Interviewer: The residue that catches the eye on this target, the AMP-binding enzyme C-terminal domain-containing protein from Marasmiaceae, is a lysine just after a glycine in an exposed loop. In this enzyme family, that conserved lysine is known for its role in catalysis. What are the two chains?

Designer: Here they are, target first.
Target: MTVPPAELEDILLTHPDIADAAVIGVESVKEATELPRAYVVHANSNKLASQEAKETFGRSVAKWMEGKVAKHKYLRGGVAIIDAIPKSAAGKILRRELRERAKTEFVDVGLKAKL
Starting binder: MSPQEVFYRAYREAMRRLREGEVSLASLSLRIFREALEYARRRGDYEAYRNIRRSAIALLKIYRARLAQ
The lysine is K92 of the target. Its loop, roughly D83 to I93, forms one side of the site. The other side has the acidic residues E9, D10 and D20, with a greasy patch around L13 and A19. The binder is a 69-residue minibinder that meets the target mostly through helices 1 and 3. Everything discussed here, structures and rankings alike, is a model's computed opinion; none of it is a laboratory measurement.

Interviewer: Start with R54Y, in the middle of the binder's helix 3. What does swapping arginine for tyrosine do?

Designer: R54Y ranks lower, so the starting design remains the best design so far. The binder's R54 forms salt bridges with the target's E9 and D20, packs against L13 and hydrogen-bonds to the backbone of A21, though it also sits near the like-charged K87. Y54 keeps the L13 packing and gains a hydrogen bond to D10. The likely reason is charge: neutral tyrosine cannot pair ionically with the acids.

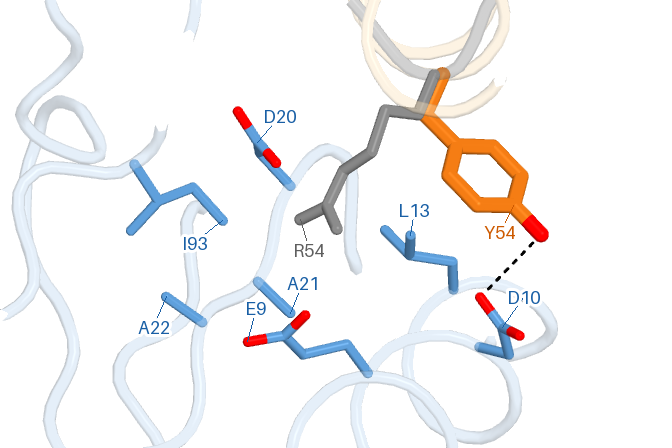
R54Y in close-up, with the old side chain gray, the new one orange, and target residues including E9, D10, L13 and D20 blue. Throughout, dashed lines are the polar contacts of just the one model drawn; the text goes by what most predictions agree on, which may be fewer bonds.

Interviewer: Next door on helix 3 is S55Q, which trades a small polar side chain for a longer one. How does that step go?

Designer: Computed binding goes down sharply, and S55 stays. In the best design so far, the binder's S55 hydrogen-bonds to the target's K87. With Q55, the model no longer settles on a placement it trusts, so there are no new contacts to read. Glutamine is still polar, so its extra size may be what this spot refuses.

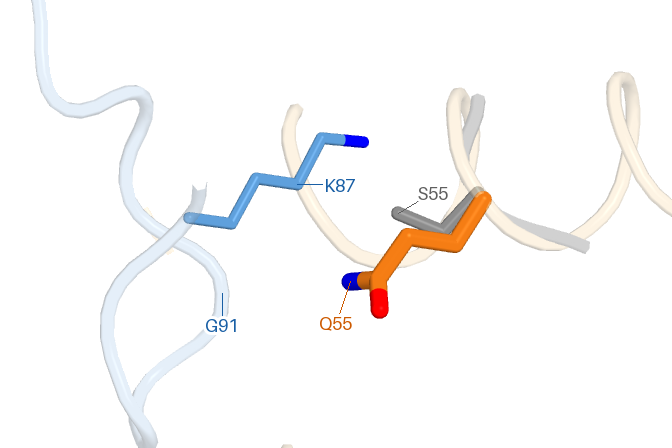
S55Q in close-up, with K87 and G91 of the target.

Interviewer: Over to helix 1 and R12L, a charged side chain replaced by a greasy one. Better or worse?

Designer: It is expected to hurt, and the substitution is not kept. R12 makes only marginal contact with the target's S88 and A89, while L12 has no lasting contact at all. Little is lost on paper, so the contacts explain the drop poorly. Perhaps a polar side chain simply suits this edge better than a greasy one.

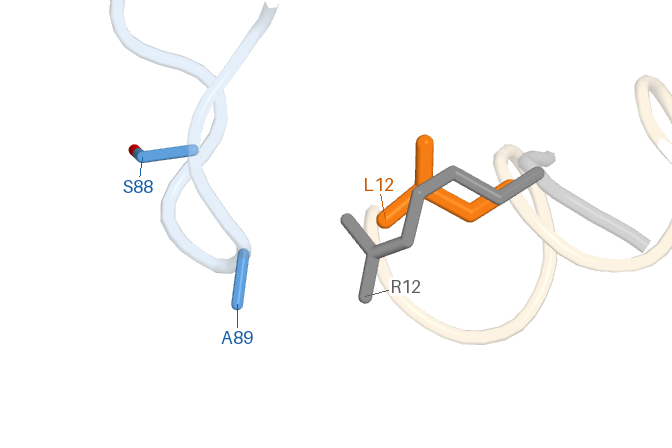
R12L in close-up, with S88 and A89 of the target.

Interviewer: Back on helix 3, N51Q keeps the same chemical group and adds a little length. Does that matter?

Designer: It matters a great deal: N51Q ranks far lower, and N51 is retained. The binder's asparagine has only a light touch on the target's G91, yet with Q51 the predicted placement becomes unreliable. Since the amide is the same, the added length is the natural suspect.

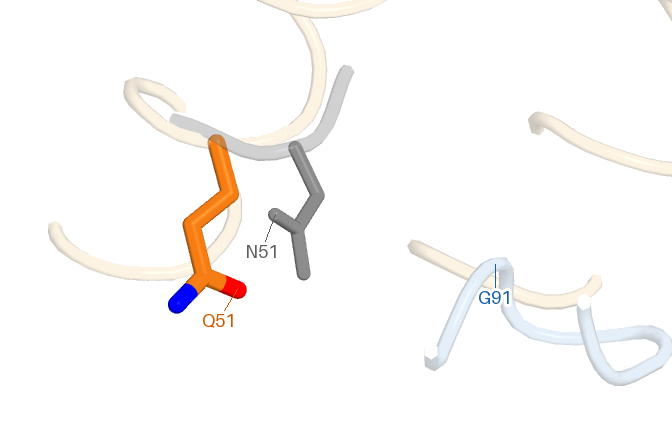
N51Q in close-up, the variant laid onto the earlier design's pose, with G91 of the target.

Interviewer: Q4I, near the start of helix 1, gives up a polar side chain for a greasy one. What happens?

Designer: The modelled interaction gets stronger, and the best design so far now carries I4. Before, the binder's Q4 hydrogen-bonds to the backbone of the target's A90. Now I4 packs against A90 instead. Isoleucine can't replace that hydrogen bond, but a greasy side chain is probably a good match for an alanine.

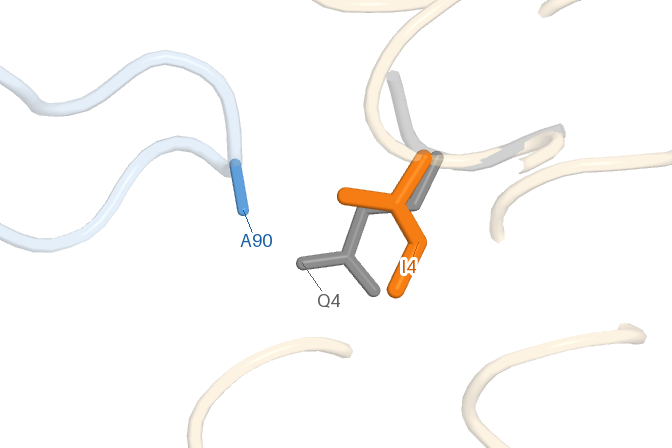
Q4I in close-up, with A90 of the target.

Interviewer: With I4 in place, R50K on helix 3 swaps one positive charge for another. Is there a difference?

Designer: Hardly any: predicted binding stays about level, so R50 remains. In this design R50 forms a salt bridge with the target's D10, and K50 has no steady partner. The packing of the binder's E5 on A90 disappears too. The lost contacts would suggest a penalty that the ranking doesn't show; perhaps keeping the positive charge near the acids is enough.

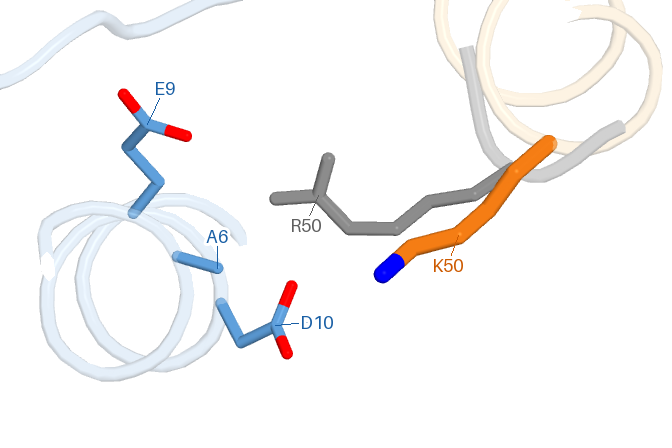
R50K in close-up, with A6, E9 and D10 of the target.

Interviewer: Further along helix 3, K61Q removes a charge but keeps a long polar side chain. What does the prediction say?

Designer: K61Q is expected to hurt badly, and it is dropped. The binder's K61 hydrogen-bonds to the backbone of the target's L13, H15 and I18 while packing on A19. Q61 retains only the A19 packing. E5 also loses A90, as it does in the neutral R50K step, so that is weak evidence. The likelier cause is that glutamine, shorter and uncharged, can't serve those backbone groups as lysine does.

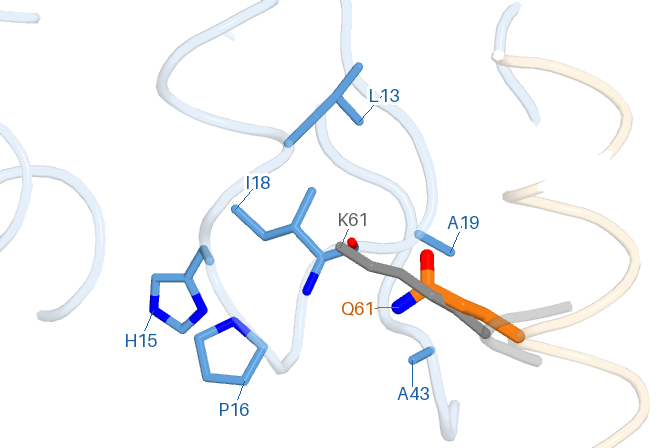
K61Q in close-up, with target residues including L13, H15, I18 and A19.

Interviewer: The same position again, now as K61P. What does proline do there?

Designer: Computed binding falls steeply once more, and K61 stays. The network to L13, H15 and I18 has no replacement, because the model finds no placement for P61 that it trusts. Proline lacks lysine's charged, hydrogen-bonding end and tends to disrupt helices, so either problem could be responsible.

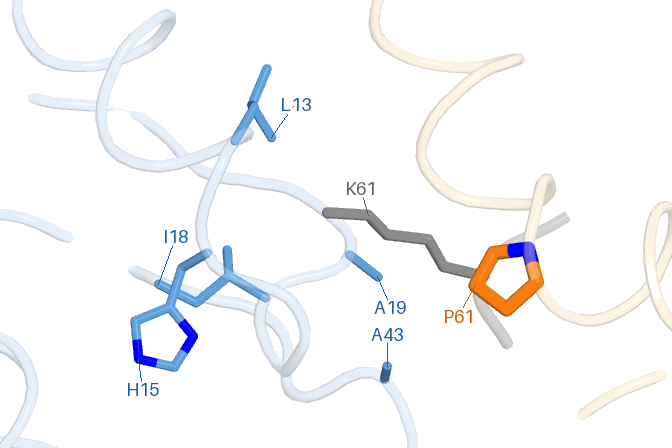
K61P in close-up, the variant laid onto the earlier design's pose, with L13, H15, I18, A19 and A43 of the target.

Interviewer: R12L comes round again, this time in the design with I4. Does the new background change the verdict?

Designer: No, it still ranks lower, and R12 is kept. As before, the binder's arginine only grazes the target's S88 and A89, and the leucine finds no steady contact. E5 loses its packing on A90 as well. The repeat suggests that the dislike of leucine here doesn't depend on whether residue 4 is glutamine or isoleucine, although the contacts still say little about why.

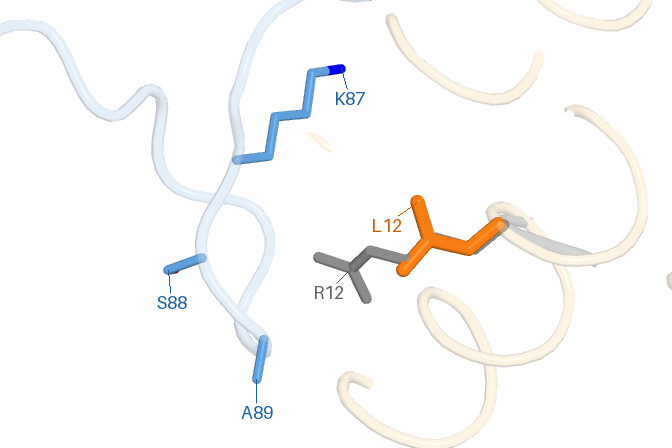
R12L in close-up, in the design carrying I4, with K87, S88 and A89 of the target.

Interviewer: R54K returns to the middle of helix 3 but keeps the positive charge this time. Is charge enough?

Designer: Apparently not: R54K ranks far lower, and R54 stays. The binder shifts on the target, and K54 ends up without a steady contact, losing the salt bridges to E9 and D20, the L13 packing and the hydrogen bond to A21's backbone. Elsewhere, E5 loses A90 and K61 loses H15. Arginine's larger, flatter charged group can engage several partners at once, which may be what lysine and tyrosine both lack.

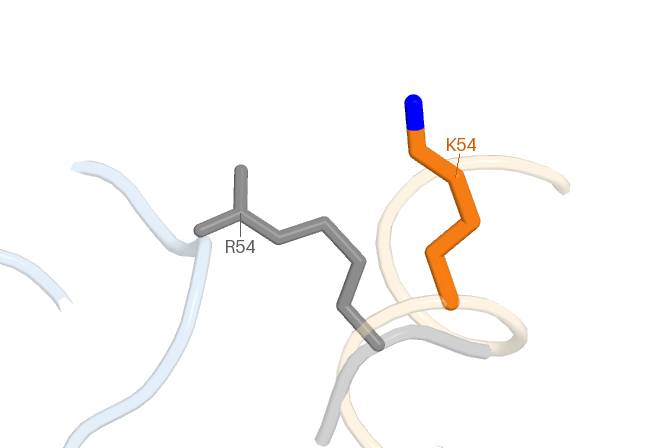
R54K in close-up, the old binder laid onto the new pose, with no target residue close enough to be drawn.

Interviewer: On helix 1, Y8S shrinks a large aromatic to a small polar side chain. What is the effect?

Designer: The modelled interaction gets weaker, so Y8 remains. The binder's tyrosine packs on the target's A90 and G91. S8 turns to A89, packing on it and hydrogen-bonding to its backbone. Nearby, N51 gains a hydrogen bond to G91's backbone and E5 moves from A90 to A89, while K61 loses H15. Those gains don't rescue the ranking, perhaps because serine covers too little of this loop.

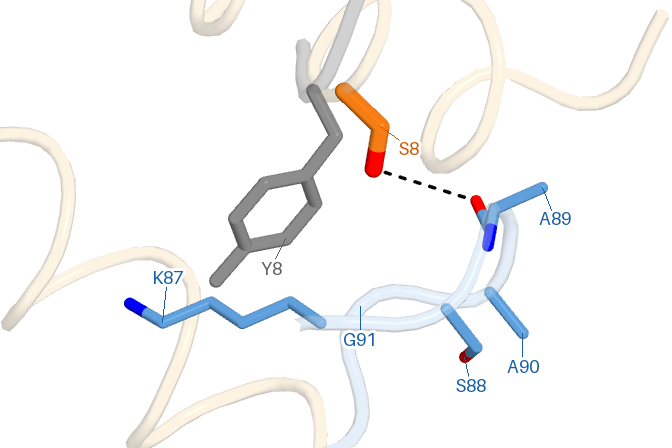
Y8S in close-up, with K87, S88, A89, A90 and G91 of the target.

Interviewer: A58H on helix 3 goes the other way, from tiny to bulky. Does the extra reach pay?

Designer: No, computed binding goes down, and A58 is retained. The binder's alanine packs on the target's A19 and D20. H58 keeps both and adds a hydrogen bond to D20, but S55 loses its bond to K87 and E5 loses A90. One plausible reading is that the larger ring crowds a close-fitting spot, costing more than the new bond returns.

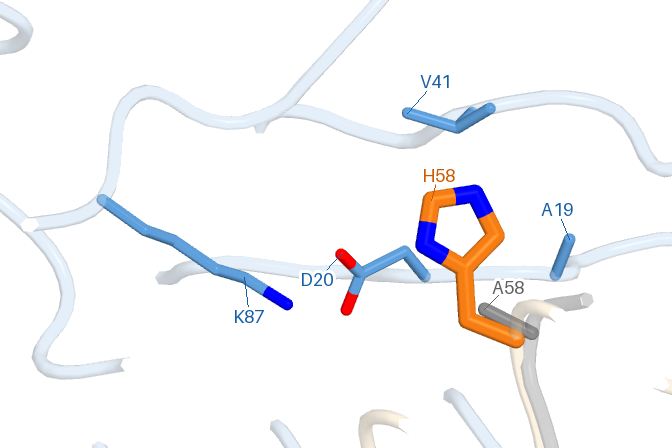
A58H in close-up, with A19, D20, V41 and K87 of the target.

Interviewer: N51S revisits helix 3 with a shorter polar side chain. How does it compare?

Designer: It ranks lower, though not as severely as glutamine did, and N51 stays. The odd part is that S51 gains a hydrogen bond to the backbone of the target's G91, where asparagine made only slight contact. The listed contacts don't explain the drop. Taken with N51Q, it hints that side-chain size is finely tuned here.

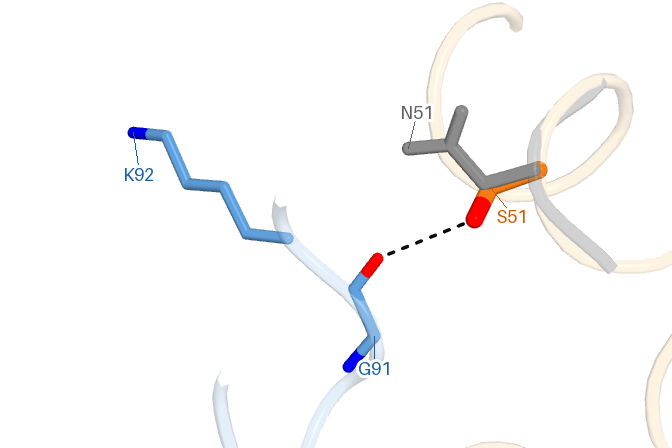
N51S in close-up, with G91 and K92 of the target.

Interviewer: I62F, also on helix 3, exchanges one greasy side chain for a bigger aromatic one. Is more surface better?

Designer: Far from it: I62F is expected to hurt a great deal, and I62 is kept. The binder's isoleucine packs on the target's A19 and A43. F62 holds both and adds V41, and R12 gains a hydrogen bond to A89's backbone. In exchange, I4 and E5 lose A90, and S55 loses K87. The bulkier ring probably disturbs the fit elsewhere, since its own contacts look richer.

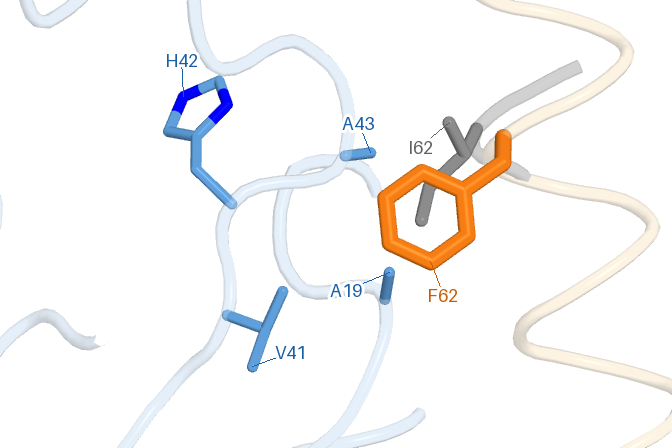
I62F in close-up, with A19, V41, H42 and A43 of the target.

Interviewer: R12Q tries a neutral but still polar side chain on helix 1. Where does that land?

Designer: Predicted binding is essentially unchanged, so R12 is carried on. Arginine skims the target's S88 and A89; Q12 skims K87 instead. The charge seems dispensable here, whereas leucine loses out twice, which fits a mild preference for polarity.

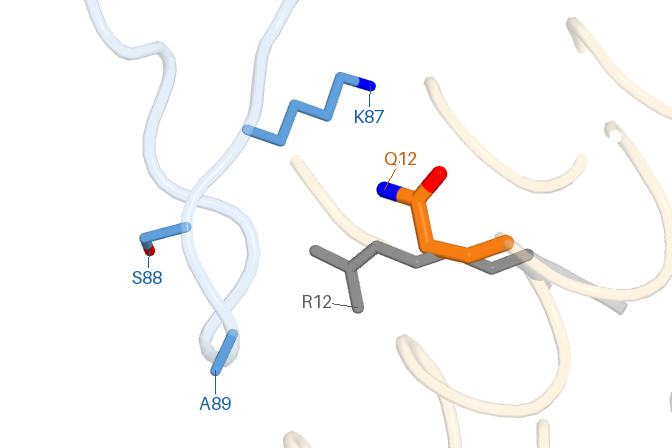
R12Q in close-up, with K87, S88 and A89 of the target.

Interviewer: At the binder's last residue, in a loop, Q69N shortens the side chain slightly. Any consequence?

Designer: None to speak of; the two rank about the same, and Q69 stays. Both the glutamine and the asparagine hydrogen-bond to the target's N44. With the same amide group and the same partner, a level result is unsurprising.

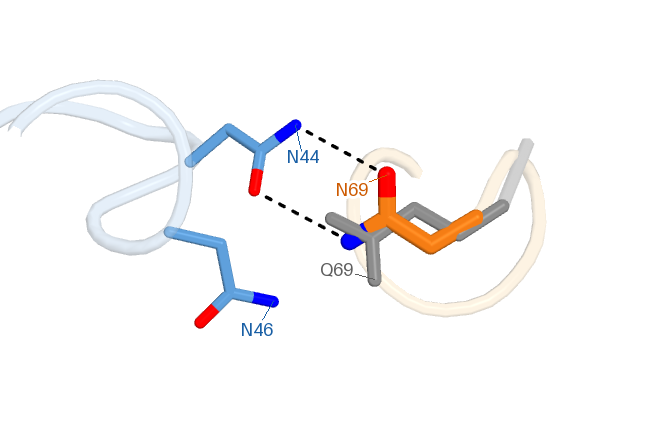
Q69N in close-up, with N44 and N46 of the target.

Interviewer: Y8M puts a flexible, greasy side chain where the tyrosine sits on helix 1. What comes of it?

Designer: Y8M ranks higher, and the best design so far now has both I4 and M8. Tyrosine packs on the target's A90 and G91, while M8 packs on K87, A89 and G91. Around it, E5 moves from A90 to A89, R19 packs on D83 and D45 forms a salt bridge with K92, though K61 loses H15. Methionine's flexible, greasy chain may suit this loop better than a rigid ring.

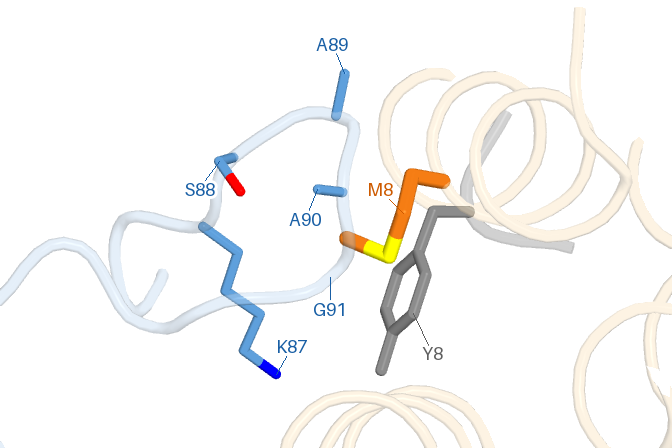
Y8M in close-up, with K87, S88, A89, A90 and G91 of the target.

Interviewer: Which design ends up on top overall?

Designer: The one carrying Q4I plus Y8M, which is predicted to bind far better than the starting design.
Final binder: MSPIEVFMRAYREAMRRLREGEVSLASLSLRIFREALEYARRRGDYEAYRNIRRSAIALLKIYRARLAQ

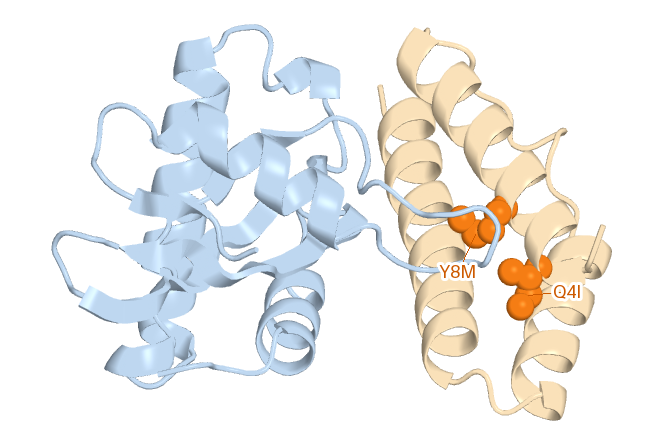
The whole final complex, target pale blue and binder pale orange, with the side chains that differ from the start as orange spheres.

Interviewer: So what does this target want from a binder?

Designer: The predictions favor two different faces. Helix 1 should offer greasy side chains to the A89 to G91 loop: isoleucine at 4, and at 8 methionine over tyrosine, with small serine also losing to tyrosine. Position 12 tolerates arginine or glutamine but not leucine.

Helix 3 needs more exact chemistry. Arginine at 54 answers E9 and D20, and neither lysine nor tyrosine replaces it. Lysine at 61 serves the backbone around L13 and I18, where glutamine and proline both fail. Serine at 55, alanine at 58 and isoleucine at 62 are best left alone, as the one larger side chain tried at each ranks lower. Asparagine at 51 beats both glutamine and serine, for reasons the contacts leave unclear. Positions 50 and 69 accept close relatives.

The things to avoid are extra bulk along helix 3 and trust in any single new contact: several substitutions gain a hydrogen bond and still rank lower. The D45 to K92 salt bridge is appealing, but it appears alongside Y8M and is never tested alone, so its value remains open.